Design review of a minibinder against a Brevibacillus DmmA-like protein

The target was the dimethylamine monooxygenase subunit DmmA-like C-terminal domain-containing protein from Brevibacillus.

Target sequence: MQKQRCVLLVDAAGEPASHELRKQLSESNLPFEVHHVGKGSLGQPGLAELLSNQQIGTYLYVYTAWDLQKPLLRLAEEAGFSDDEMECRGFGPMSKQVYCSACQEMNEVQQELELFCDFCGIHLTVSDHFSKRLQAYLGYTSIQ

Starting binder sequence: NKRKANLKLYFEKGKYIIRIEGDYPEAIRFFTEEALKAYFLAHKNDFEGEVDFSGLEYLREALQ

Predicted starting complex, target first:
């Protein structure tokens, strides 16, 4: 894609990696905007509006913590960005939300397939299927 | 270690803005006042230069 302008969505986790990109864009005289985002930004109507108002030729960079990648990608796709119009990089620990089937509290794991619930202590196995209804992986027990 | 740049803080077109003025001028846009404050407090020591609070003067006390 020939880039006419760039928009960067950056959070605290992606900030260090974004510095070299911003310097390179400045040196190449490519117009760019940096928008700092976070979990609170996902509820802001201004973010969806920003993305949907972009002109053709806009290239999108999404440099954020892993847990913001999917929601931001979804917003970008809804706004009309295709895979060749964007570069997404995840930073920091990769974590999954795990719903405890026993106490209904949310837990976090990174790559673990099992955990003890932080709230009730029961041993959980992490499902390999993400539940859209729970917005989490199911944490279930094999033995009652 | 520190980036030689002056900072200018202001609100424009529905965004809170930190403008970085130096060898590589740029601006960072925030959707909320709280986001700008968090960034500034976390990064103010990354810059060597003056800070112009005039566009968001009411935040000066919270940002010192």
């Amino acid at each position: 894609m020939q880039k006419q302008r760039c928009v960067l969505l950056v959070d605290a986790a992606g900030e260090p990696a974004s510095h070299e990109l911003r310097k390179q864009l400045s040196e190449s005289n490519l117009p760019f905007e940096v928008h700092h985002v976070g979990k609170g930004s996902l509820g802001q109507p201004g973010l969806a509006e920003l993305l949907s108002n972009q002109q053709i030729g806009t290239y999108l960079y999404v440099y954020t913590a892993w847990d913001l990648q999917k929601p931001l990608l979804r917003l970008a796709e809804e706004a009309g960005f295709s895979d060749d119009e964007m570069e997404c990089r995840g930073f920091g620990p990769m974590s999954k939300q795990v719903y405890c089937s026993a106490c209904q509290e949310m837990n976090e794991v990174q790559q673990e397939l099992e955990l003890f619930c932080d709230f009730c202590g029961i041993h959980l196995t992490v499902s390999d299927h993400f539940s859209k209804r729970l917005q989490a992986y199911l944490g279930y027990t094999s033995i009652q | 270690n520190k980036r030689k740049a002056n900072l200018k803080l202001y609100f424009e077109k529905g965004k809170y803005i930190i403008r970085i003025e130096g060898d590589y001028p740029e601006a960072i846009r925030f959707f909320t006042e709280e986001a700008l404050k968090a960034y500034f407090l976390a990064h103010k020591n990354d810059f060597e230069g003056e800070v112009d609070f005039s566009g968001l003067e009411y935040l000066r006390e919270a940002l010192q």

Every structure and binding outcome here came from a computed prediction, not a measurement.

Design 1 made the binder edits D23E, E26Q, R29Y and F31D, and its predicted affinity was flagged as down from the starting design, which remained the baseline. On the binder's third strand, E26 had formed a salt bridge with target R22, while R29 lay against target H35 and made backbone hydrogen bonds to target V34 and H36. In the following loop, F31 had rested on target G46 and L47; binder D23 had no steady contact. The variant could not be placed reliably, but removing the salt bridge's charge and putting a carboxylate beside a leucine were both plausible costs.

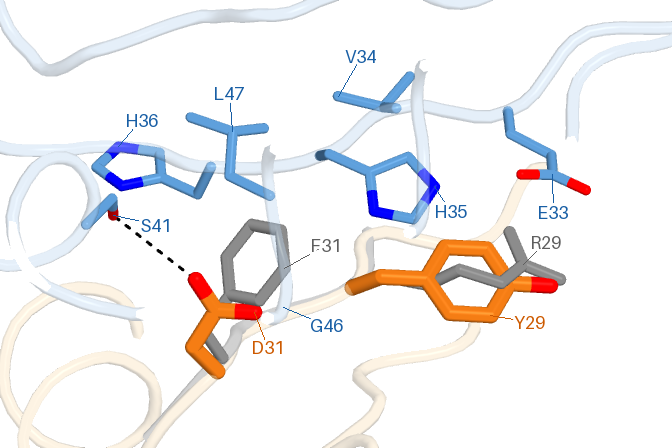
R29Y and F31D near target H35, G46 and L47, with old side chains gray, new ones orange and target residues blue. In every panel, a dashed line is a polar contact in that particular model; the text follows the consensus of the predictions, so the two can differ.

For design 2, with K15I, I28V, R29M and F31Q, predicted binding deteriorated sharply. Binder K15, on the second strand, had only grazed target H35, and I28, on the third, had leaned on target V34. No dependable pose emerged. The smaller valine and polar glutamine may have weakened the nonpolar contacts at positions 28 and 31.

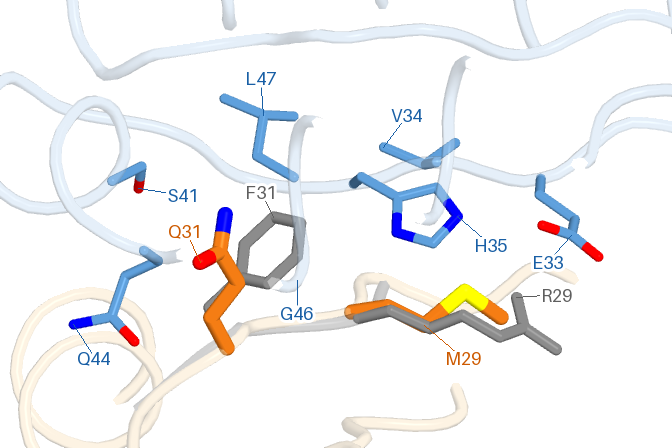
F31Q and R29M laid onto the baseline pose, near target H35, G46 and L47.

Design 3 combined Y24E, E26L, F30M and F31I and was expected to lose much of its affinity. The binder's loop residue Y24 had touched target K23 and hydrogen-bonded to target E27, and binder F30 had sat against target H36. The edits removed these aromatic rings, the ring at 31 and the salt-bridging acid all at once. With the new arrangement uncertain, the loss could not be divided among them.

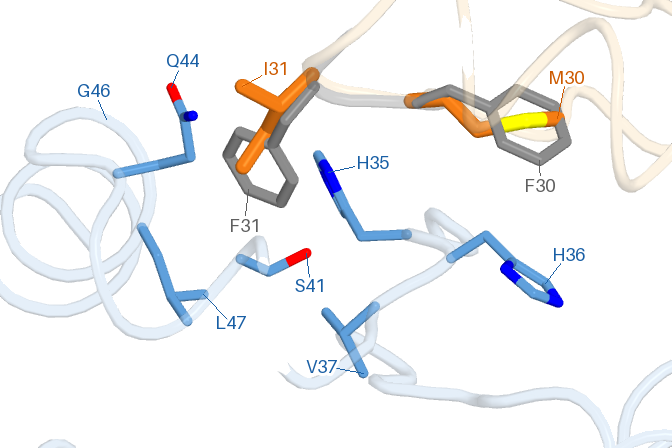
F31I and F30M overlaid on the baseline pose, beside target H36, G46 and L47.

Design 4 introduced K15F and Y24R, and the model estimated that they greatly boosted binding. Binder F15 settled against target H35, which the lysine had hardly reached. Binder R24 kept the contact with target K23 and exchanged target E27 for S26. A phenyl ring offers a histidine a broad, flat surface, making K15F an attractive explanation, although neither edit was tried alone. Both were carried into the new baseline.

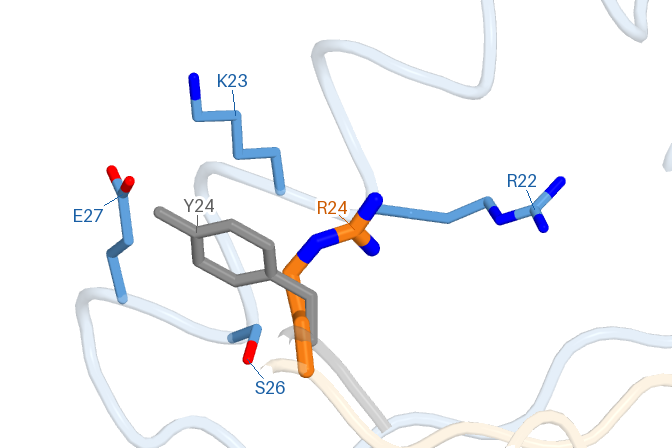
Y24R with target R22, K23, S26 and E27.

Versus that baseline, design 5, with E26D and Y39F, was predicted to bind far worse. Y39, on the binder's first helix, had contacted target E15 and H36 and hydrogen-bonded to that glutamate. Phenylalanine lacks the hydroxyl for this bond, and the shorter aspartate at 26 may have struggled to reach target R22. Either conservative edit could have mattered, but there was no trustworthy pose to check.

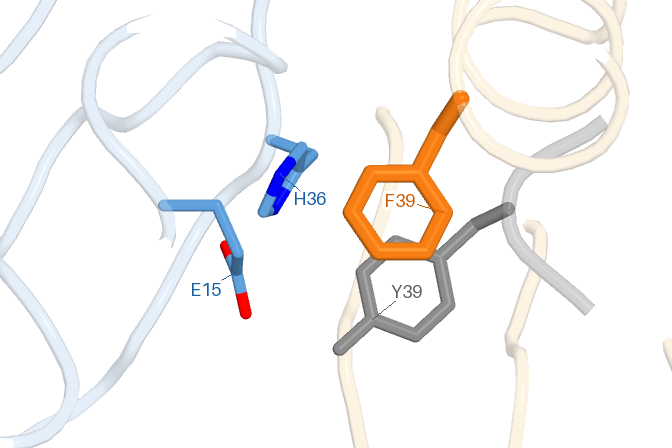
Y39F with target E15 and H36.

Design 6 paired E26L with R29E, and its predicted affinity was marked steeply down. The binder's placement was unresolved. Leucine could not preserve the salt bridge to target R22, and glutamate at 29 would have brought a negative charge near target E33, so a poorer charge match was a reasonable inference.

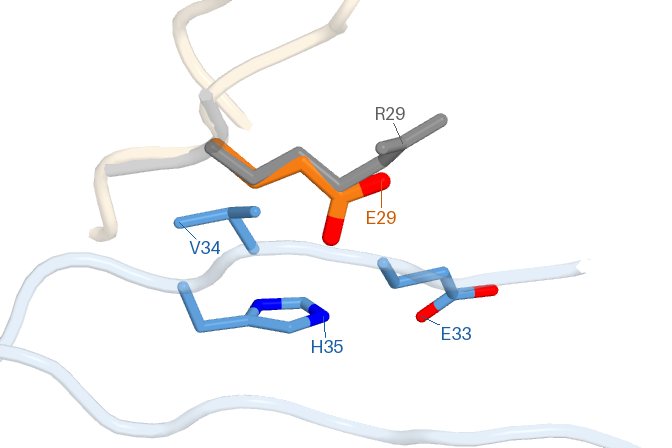
R29E laid onto the baseline pose, alongside target E33, V34 and H35.

For design 7, carrying R24Y and R29Y, modelled binding persisted about unchanged, and neither edit was kept. Binder Y24 regained its hydrogen bond to target E27 and left target S26. Binder Y29 still lay against target H35 and also reached target E33. Its hydrogen bonds to target V34 and H36 survived, as main-chain bonds can when a side chain changes. Either both edits were nearly neutral or their effects cancelled.

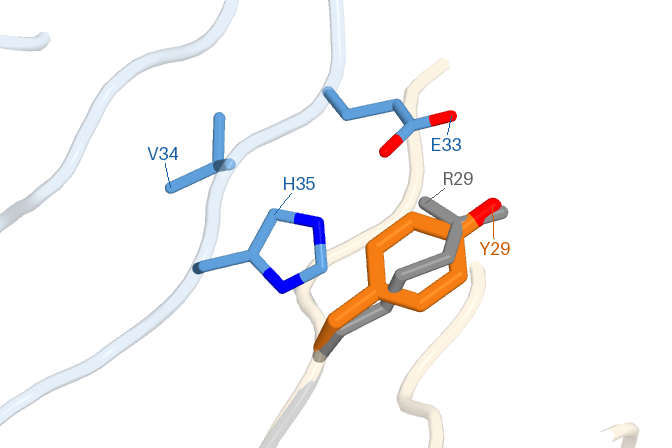
R29Y beside target E33, V34 and H35.

Design 8, with R24P, A27I, R29Y and F31D, was expected to lose affinity heavily. Binder A27 had only brushed target V34, and the variant's contacts could not be established. Proline may have distorted the loop, isoleucine may have crowded the third strand, and aspartate again seemed a poor partner for target L47.

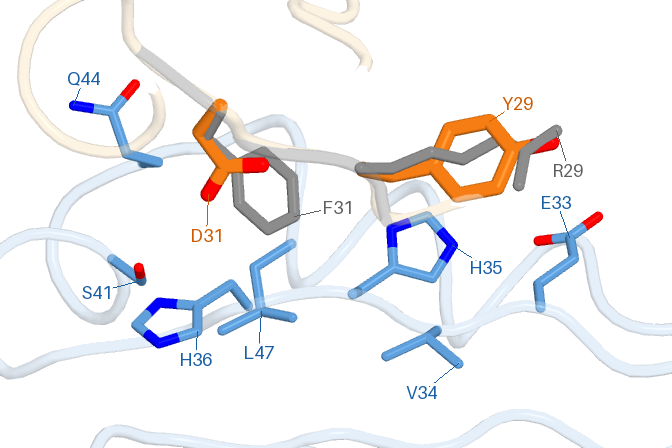
R29Y and F31D overlaid on the baseline pose, near target E33, H35 and L47.

Design 9 made R24Y, R29Y, F31L and N45S, which the model estimated to diminish binding greatly. The tyrosines made the same contacts as in design 7, so the comparison pointed to F31L or N45S. Binder position 45, on the first helix, had no steady target contact before or after, leaving F31L the likelier cause. Yet L31 still touched target G46 and L47 and added Q44, so the contacts alone did not explain the drop. The size or flatness of the ring may have mattered.

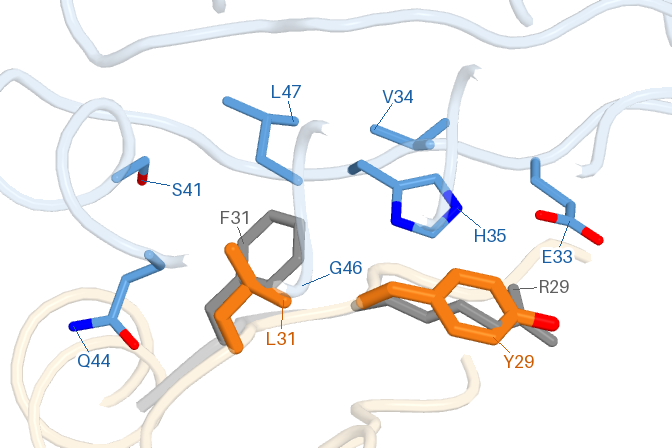
F31L and R29Y with target E33, H35, Q44, G46 and L47.

Compared with the baseline, design 10, with R29M and F31N, bound far worse in the prediction. It gave no reliable binding geometry. Methionine could in principle have kept the backbone bonds at 29, which put more suspicion on the small, polar asparagine replacing the ring against target G46 and L47.

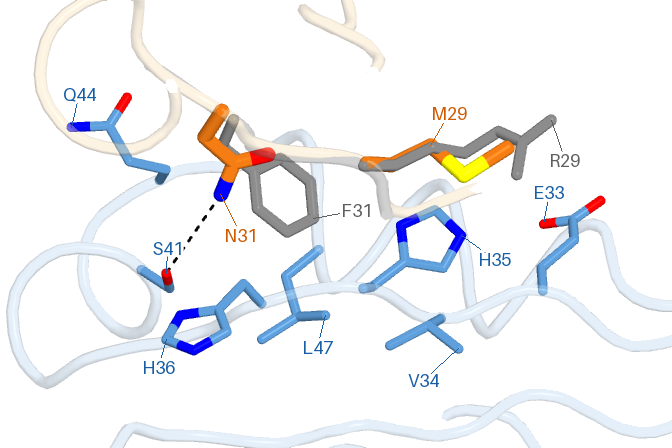
F31N and R29M near target V34, H35, Q44 and L47.

Design 11 brought Y16W, E21N, R24Y and A35S, and its predicted affinity was flagged as up. Binder Y24 now lay along the target helix at R22, K23 and S26, where arginine had reached only K23 and S26, and it did not remake the hydrogen bond to target E27. Binder positions 16 and 21 on the second strand and 35 on the first helix had no steady target contact in either form. They may have adjusted the fold and thus how the tyrosine sat, but no single edit could be credited. All four joined the baseline.

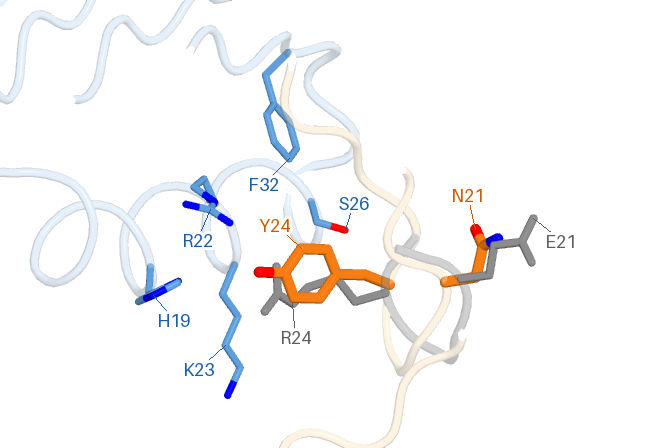
R24Y and E21N with target H19, R22, K23, S26 and F32.

For design 12, with R3D, I28K, F30Y and F31M, computed binding deteriorated severely. The binder's loop residue R3 had been close to the like-charged target R22, so an acid there made chemical sense. Any benefit may have been outweighed by a lysine against the nonpolar target V34 or by the changes to the phenylalanines. The pose was too uncertain to tell.

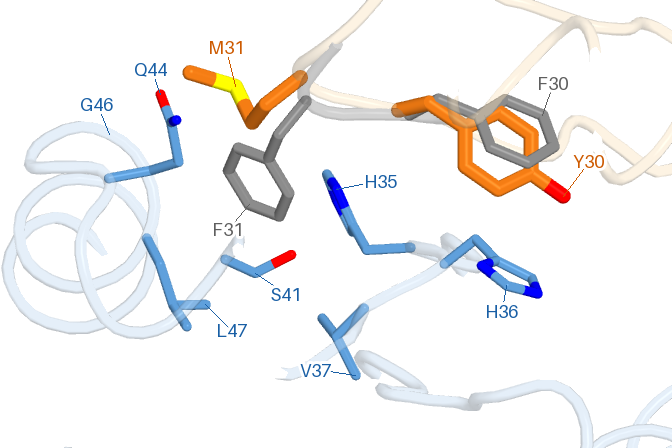
F31M and F30Y laid onto the baseline pose, near target H36, G46 and L47.

Design 13 combined A27W and F31S and was predicted to give up a great deal of affinity. The model found no convincing placement. Serine would have covered little of target G46 and L47, while tryptophan may have been too bulky for the alanine's place near target V34.

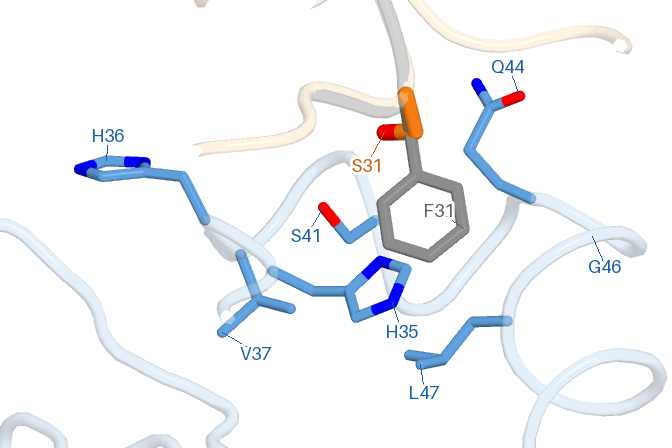
F31S overlaid on the baseline pose, beside target Q44, G46 and L47.

In design 14 the edits were I28M and R29Y, and the model estimated that they diminished binding. Binder M28 still met target V34, and Y29 retained the backbone bonds and the contact with target H35, so the contacts offered no explanation. Since Y29 had been tolerated in design 7, a flexible methionine replacing a strand-favoring isoleucine was the likelier cost, though the baseline had changed in between.

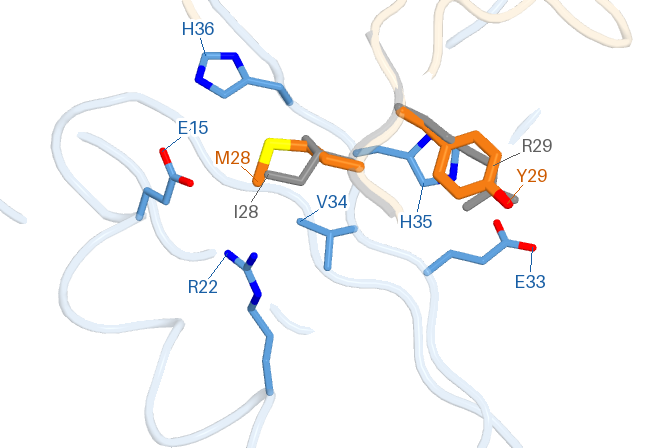
R29Y and I28M with target E33, V34, H35 and H36.

Against the baseline, design 15, with I18L, A27I, R29E and F31D, was predicted to bind much worse. Binder I18, on the second strand, had made no steady target contact. The new contacts were indeterminate, but the design repeated earlier suspects: an acid near target E33 and another in place of the ring on target L47.

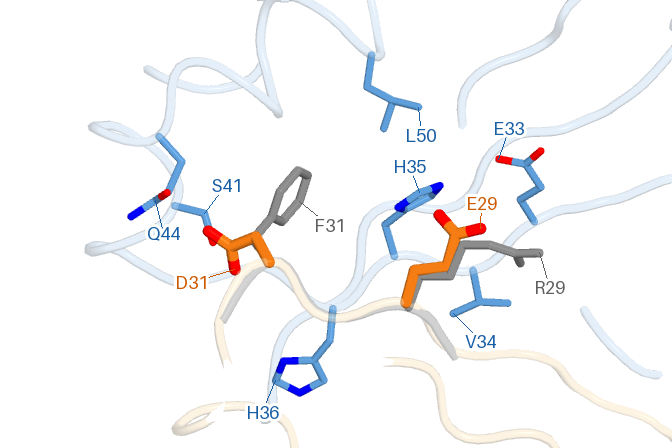
F31D and R29E laid onto the baseline pose, near target E33, H35, Q44 and L50.

Design 16 carried F15A, R29K, F30V and Y39W, and its predicted affinity was marked far down. It could not be positioned with confidence. The edits stripped away the binder rings that had met target H35 and H36 from positions 15 and 30, and removed the tyrosine hydroxyl facing target E15. Any of these could have contributed.

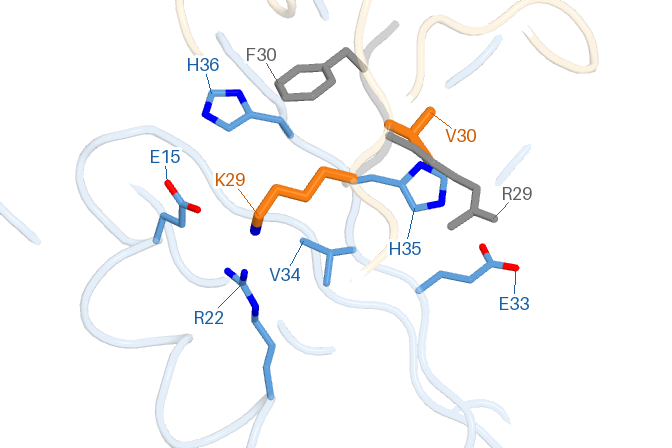
R29K and F30V overlaid on the baseline pose, with target E33, V34, H35 and H36.

For design 17, with F15V and F31L, predicted binding deteriorated greatly. Binder V15 made no steady contact with target H35, whereas L31 stayed on target G46 and L47, and binder R29 gained a contact with target E33. The result was consistent with a useful role for the ring at 15, but F31L had also been implicated in design 9, so the two effects could not be separated.

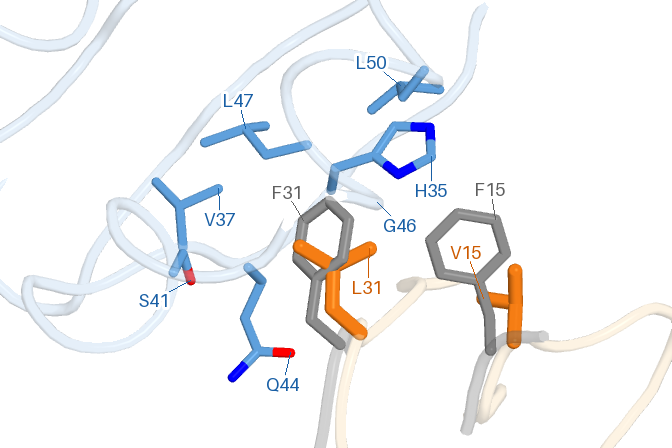
F31L and F15V with target H35, G46, L47 and L50.

The best design overall was design 11, predicted to bind far better than the start and modelled with a confident interface. It differed from the start by K15F, Y16W, E21N and A35S, position 24 having returned to tyrosine.

Final binder sequence: NKRKANLKLYFEKGFWIIRINGDYPEAIRFFTEESLKAYFLAHKNDFEGEVDFSGLEYLREALQ

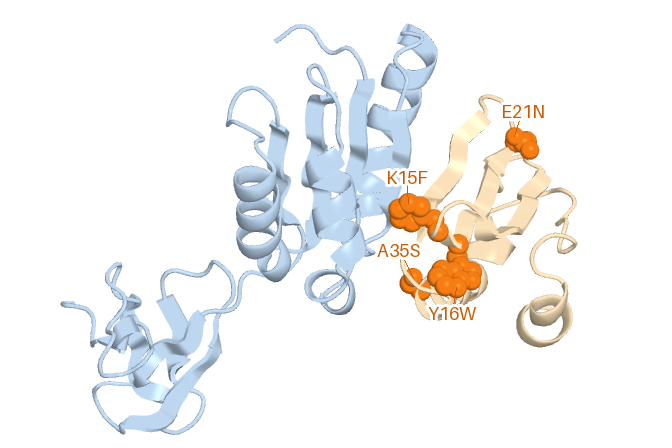
The whole final complex, with the target pale blue, the binder pale orange and side chains that differ from the start as orange spheres.

The predictions favored a binder whose third strand paired with target V34 and H36 through the backbone of position 29, flanked by nonpolar and aromatic side chains. These were F15 against target H35, I28 against target V34, F30 against target H36, and F31 against target G46 and L47. Every design that replaced F31 fared worse, even with leucine, although each also carried other edits. The favored designs also kept E26 for its salt bridge to target R22 and Y39 for its hydrogen bond to target E15. Positions 24 and 29 appeared more tolerant, each accepting arginine or tyrosine in at least one setting, with Y24 and R29 in the best design.

The predictions disfavored designs with small or polar residues at 31, an acid at 29, added bulk at 27, a replacement for I28, a shortened or neutral side chain at 26, or a small residue in place of F15. Because the edits always came in groups, these preferences remained inferences, with the broadest support for keeping phenylalanine at 31.